Side-chain changes in a nanobody against a Lentzea Agenet domain

The surface that this nanobody covers on its target, an Agenet domain-containing protein from Lentzea, is built from short stretches of strand and their neighbouring loops. It combines exposed tryptophans and small nonpolar side chains with charged arginines and glutamates. Every structure and outcome described here is a computed prediction, and none is a measurement.

The target sequence is: MGNVVWLRPPDEEGPAPGRPCLVHSEDEWWEGTVVWEEARRQDGLWWGTATYRKRGEQVTEVHSQHDLRAR

The starting nanobody sequence is: QVQLQESGGGLVQAGGSLRLSCTASGRTISTYAVGWFRQAPGKEREFVATVSWNGVTTDYADSVKGRFTISRDNAKNTVYLQMNSLKPEDTAVYYCAAIDWPPTFDEEDYDYWGQGTQVTVSS

Residues are numbered sequentially along each chain, without an antibody numbering scheme. In the starting model, binder T31 in CDR1 makes a backbone hydrogen bond to target R19. In CDR2, S52, W53 and T57 rest against target W46, W53 also reaches target R19 and W36, and D59 forms a salt bridge with target R40. In CDR3, D100 pairs with target R19, W101 lies across a largely nonpolar patch, and P102 and P103 meet target W46. Each variant is compared with the parent sequence, meaning the best design up to that point, and all changes are in the binder.

T57D/F105L gives a predicted gain. Where T57 only leaned on target W46, D57 also touches target A39 and R40, forming both a salt bridge with R40 and a hydrogen bond to its backbone. Binder T58 picks up a backbone hydrogen bond to the same arginine. Position 105 in CDR3 has no lasting target contact with either side chain, so the new carboxylate is the likelier cause, although the changes are not tested separately. This variant becomes the parent sequence.

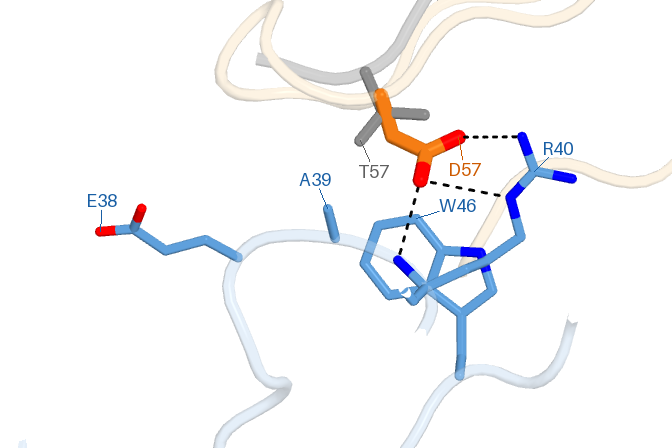
T57D near target E38, A39, R40 and W46, with the old side chain in gray, the new one in orange and target residues in blue. Here and below, any dashes link polar atoms that lie close in one sampled model; a bond that most other predictions lack is treated as absent in the text.

D57G/T58F brings a large predicted loss. The variant cannot be placed reliably on the target, so only the parent's contacts can guide an explanation. Glycine removes the carboxylate facing target R40 and loosens the backbone, while phenylalanine adds bulk at a residue whose backbone bonds to that arginine. Together they may unsettle this part of CDR2.

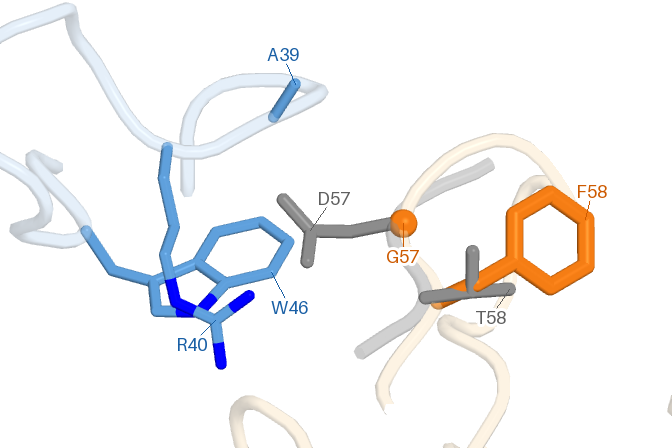
D57G and T58F beside target A39, R40 and W46.

D57S/D100S/P103Y is predicted to be very harmful, and its binding position is uncertain. The serines remove an acidic partner from each of target R40 and R19, and tyrosine replaces a compact proline against target W46. Lost charge pairing and crowding are both plausible causes.

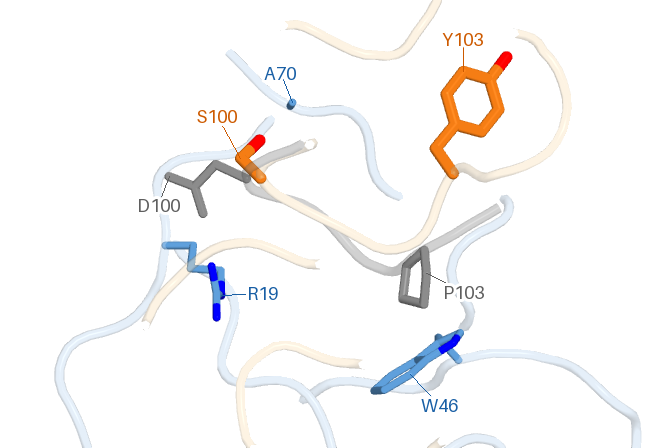
P103Y and D100S with target R19, W46 and A70, the variant laid onto the parent's pose.

For D100Y/P102V, the result is a large predicted loss with no dependable model of the complex. Tyrosine cannot reproduce the salt bridge from D100 to target R19. Valine keeps position 102 nonpolar beside target W36 and W46, but gives up proline's restraint on the backbone. The two effects cannot be separated here.

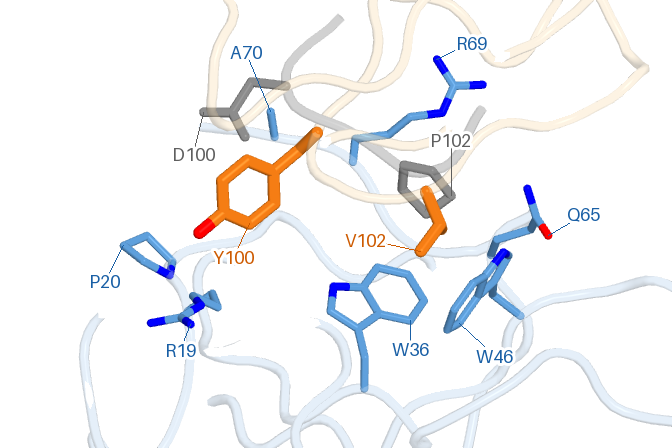
P102V and D100Y among target R19, P20, W36, W46, Q65, R69 and A70.

D57N/W101F/T104G is also predicted to be strongly harmful, leaving the placement unresolved. In the parent sequence, W101 spreads over target C21, V34, W36, L68, R69 and A70, an area that the smaller phenyl ring probably cannot cover. Asparagine keeps the shape of D57 without its charge. Binder T104 has no consistent target contact, though glycine there could make CDR3 more flexible.

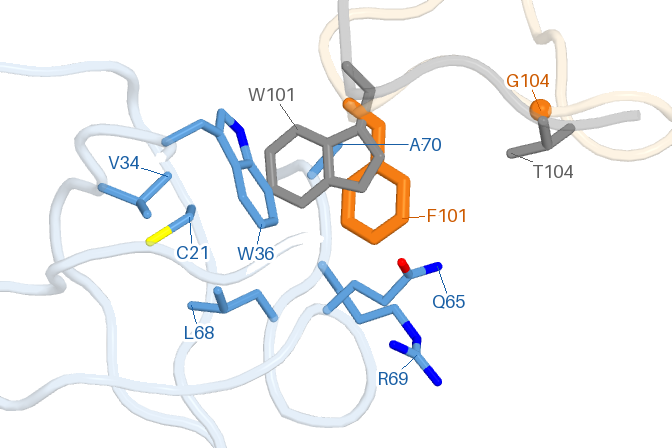
W101F and T104G with target C21, V34, W36, Q65, L68, R69 and A70.

With D57E/P103W, there is a large predicted loss and no trustworthy binding geometry. Glutamate preserves the negative charge, but its extra methylene may misalign the carboxylate with the side chain and backbone of target R40. Tryptophan, meanwhile, needs far more room than P103 occupies against target W46.

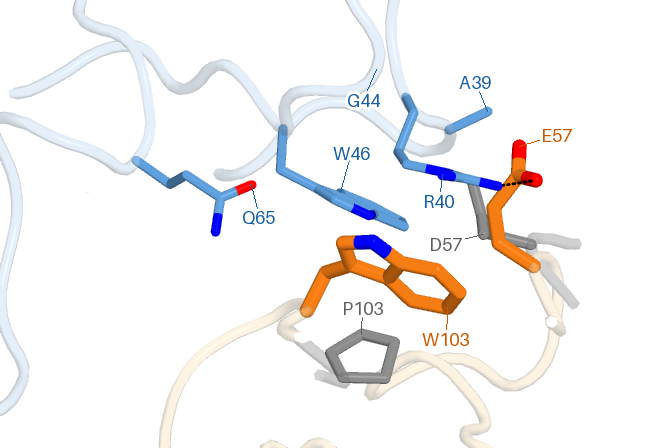
D57E and P103W near target A39, R40, G44, W46 and Q65.

D59Y/P102K is predicted to be very harmful, and the nanobody finds no convincing position. D59Y removes a salt bridge to target R40. P102K puts a flexible, positive side chain where proline lay against target W36 and W46. Lysine can interact favourably with aromatic rings, but burying its charge may be costly here.

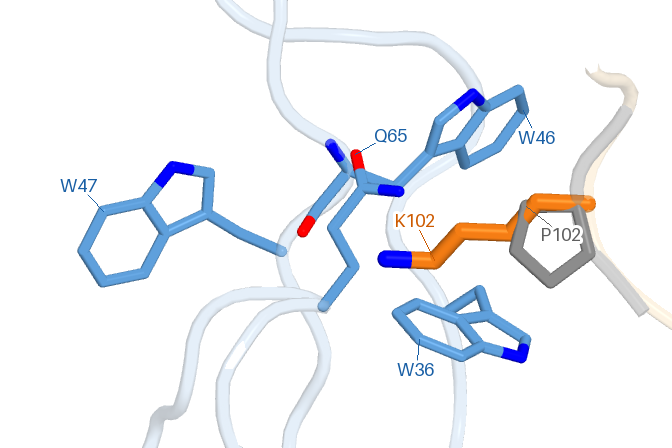
P102K with target W36, W46, W47 and Q65, the variant laid onto the parent's pose.

W53Q/D57T produces a large predicted loss, again without a reliable complex. Binder W53 spans target R19, W36 and W46, and glutamine offers much less flat, nonpolar surface. Threonine at 57 gives up a salt bridge, but it was already present in the starting design. Suspicion therefore falls mainly on the missing tryptophan.

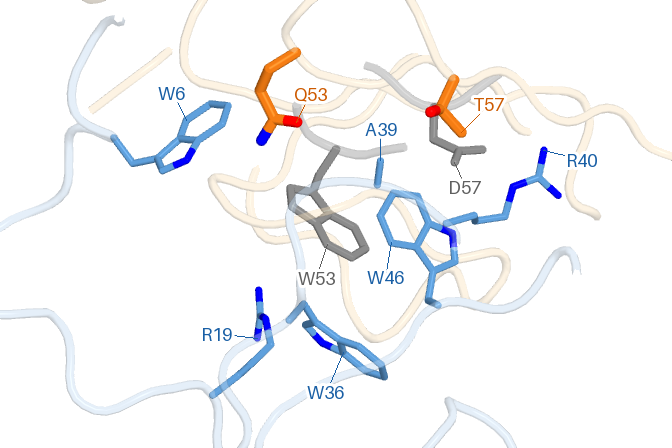
D57T and W53Q among target W6, R19, W36, A39, R40 and W46.

D100Y/P102G/P103I is predicted to do severe harm, and its contacts cannot be established. It removes the charge paired with target R19 and both prolines that meet target W46. Glycine also leaves no side chain to cover target W36. CDR3 may lose its shape as well as these contacts.

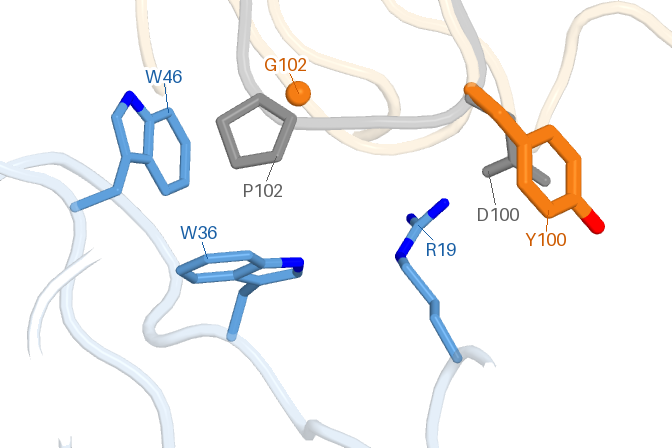
D100Y and P102G with target R19, W36 and W46, the variant laid onto the parent's pose.

D57N/W101F gives a large predicted loss and an uncertain placement. Because binder T104 is retained this time, T104G is not needed to explain the earlier result with these changes. The missing charge beside target R40, the smaller ring over the patch around target V34, or both could be responsible.

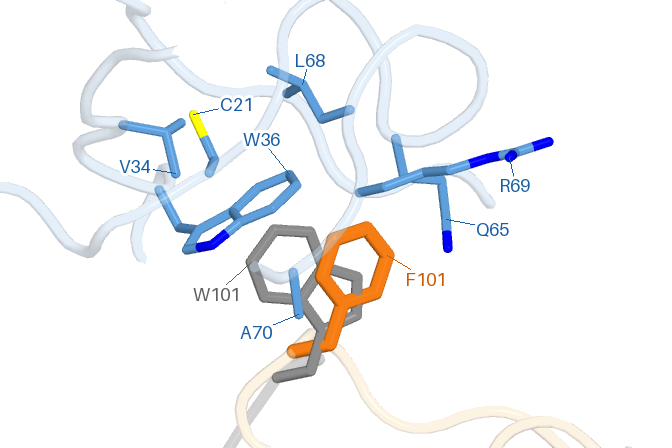
W101F over target C21, V34, W36, Q65, L68, R69 and A70.

D57T/P102I is predicted to be helpful. Threonine at 57 keeps only the contact with target W46, and the bonds from binder positions 57 and 58 to target R40 disappear. In exchange, I102 keeps proline's contacts with target W36 and W46 and extends to Q65, while binder W101 now also rests on target R19. Fuller nonpolar packing by isoleucine appears to outweigh the lost polar contacts. Neither D57 nor P102 is indispensable, then, and this variant becomes the parent sequence.

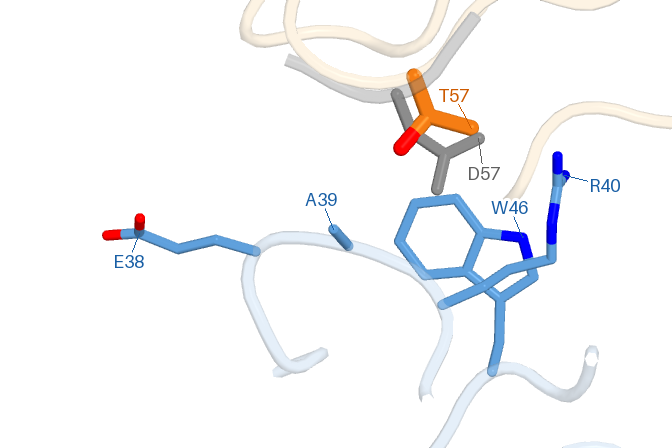
D57T beside target E38, A39, R40 and W46.

V56I/W101I leads to a large predicted loss, with no settled position on the target. Binder V56 only grazes target E38 and A39, and isoleucine is a modest enlargement. The change at 101 is more drastic, since a branched aliphatic group replaces a broad, flat ring system. Being hydrophobic is probably not enough to cover this patch.

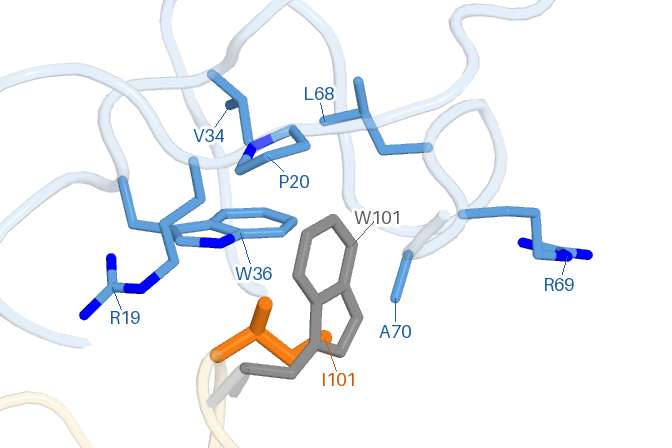
W101I with target R19, P20, V34, W36, L68, R69 and A70, the variant laid onto the parent's pose.

T31Q/W53Y is predicted to be strongly harmful, and the modelled complex is unreliable. T31 bonds to target R19 through its backbone, which glutamine could in principle still do. Tyrosine keeps position 53 aromatic but may be too small to span target R19, W36 and W46. That reading agrees with the W53Q variant, though neither isolates the position.

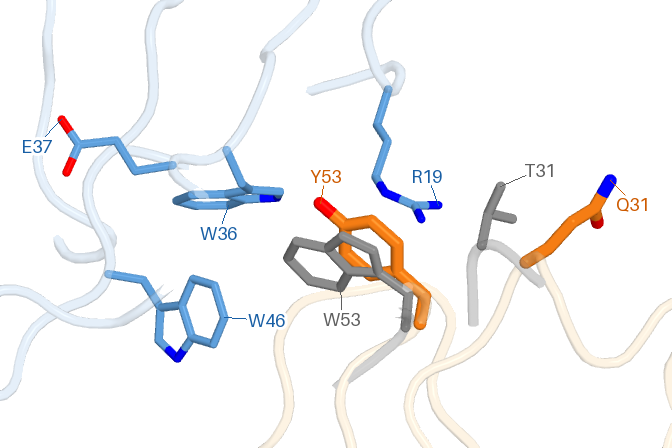
W53Y and T31Q near target R19, W36, E37 and W46.

A large predicted loss follows N54Q/D59P/I102V, for which no clear binding position emerges. Binder N54 hydrogen-bonds to the backbone of target E38, and glutamine moves its amide farther out. Proline at 59 removes the salt bridge to target R40 and may distort the backbone. Valine shortens the side chain that reached target Q65. Any of these could contribute.

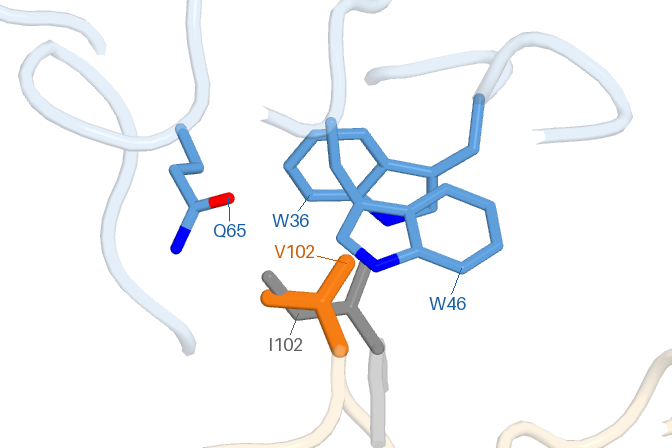
I102V against target W36, W46 and Q65.

N54L/P103F is predicted to be very harmful and yields no dependable placement. Leucine cannot make the side-chain hydrogen bond to target E38. Phenylalanine, like tyrosine and tryptophan before it, puts a large ring where P103 meets target W46. The recurring pattern suggests limited room or a need for proline's backbone geometry.

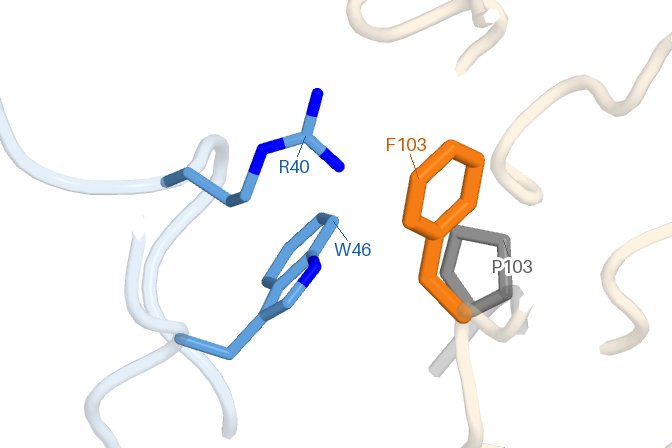
P103F with target R40 and W46, the variant laid onto the parent's pose.

D100Y/W101M results in a large predicted loss, with the interface left undefined. Both original residues contact target R19, one by charge pairing and the other by packing. Tyrosine lacks the charge, and flexible methionine is probably a poor substitute for the rigid face of tryptophan.

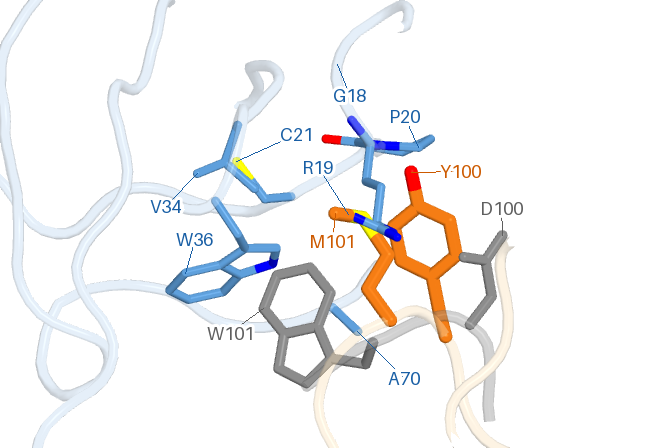
W101M and D100Y with target G18, R19, P20, C21, V34, W36 and A70, the variant laid onto the parent's pose.

N54S/V56I/T57D gives a predicted gain and becomes the parent sequence. D57 recovers its contact with target A39 and its salt bridge and hydrogen bond to target R40, and the backbone bond from binder T58 returns. I56 now sits against target E38, which valine only brushed. S54 gives up the hydrogen bond to E38, so that bond is dispensable in this setting. The restored aspartate plausibly supplies much of the gain, although no change is isolated. The tolerance of I56 also points to W101I as the cause of the earlier loss with V56I/W101I.

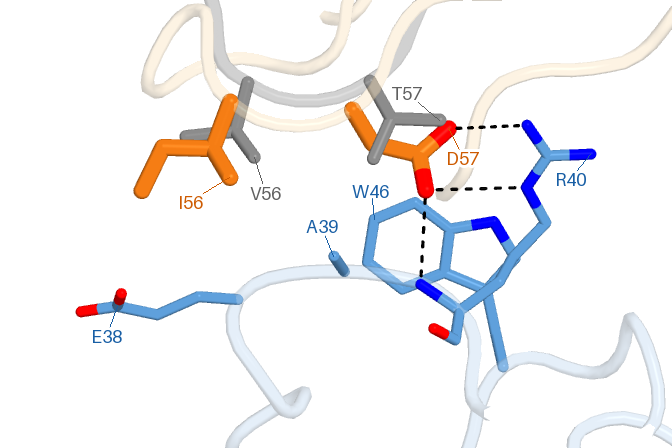
T57D and V56I beside target E38, A39, R40 and W46.

This variant is the best design overall. It differs from the start by N54S/V56I/T57D/P102I/F105L, which together give a large predicted gain and a confidently modelled interface.

The final nanobody sequence is: QVQLQESGGGLVQAGGSLRLSCTASGRTISTYAVGWFRQAPGKEREFVATVSWSGIDTDYADSVKGRFTISRDNAKNTVYLQMNSLKPEDTAVYYCAAIDWIPTLDEEDYDYWGQGTQVTVSS

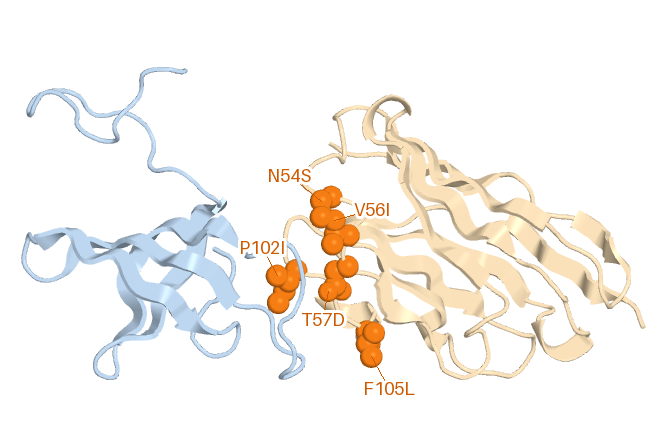
The final complex, with the target in pale blue, the binder in pale orange and side chains that differ from the start as orange spheres.

For this target, the predictions favor broad nonpolar packing flanked by acidic side chains. Binder W101 covers the patch around target C21, V34 and L68, while W53 spans target R19, W36 and W46. Isoleucine suits position 102 against the two target tryptophans and Q65, with proline retained at 103 and a small serine at 52 beside target W46. Aspartates at binder 57 and 59 pair with target R40, and D100 pairs with target R19, supported by backbone bonds from binder T58 and T31. Threonine is tolerated at 57, as are serine at 54 and isoleucine at 56 near target E38.

The predictions argue against shrinking either interface tryptophan of the binder, placing an aromatic ring at 103, putting glycine, valine or lysine at 102, and removing the charge at 59 or 100. Each of these appears only alongside other changes, so the cautions are inferences from recurring patterns and chemistry.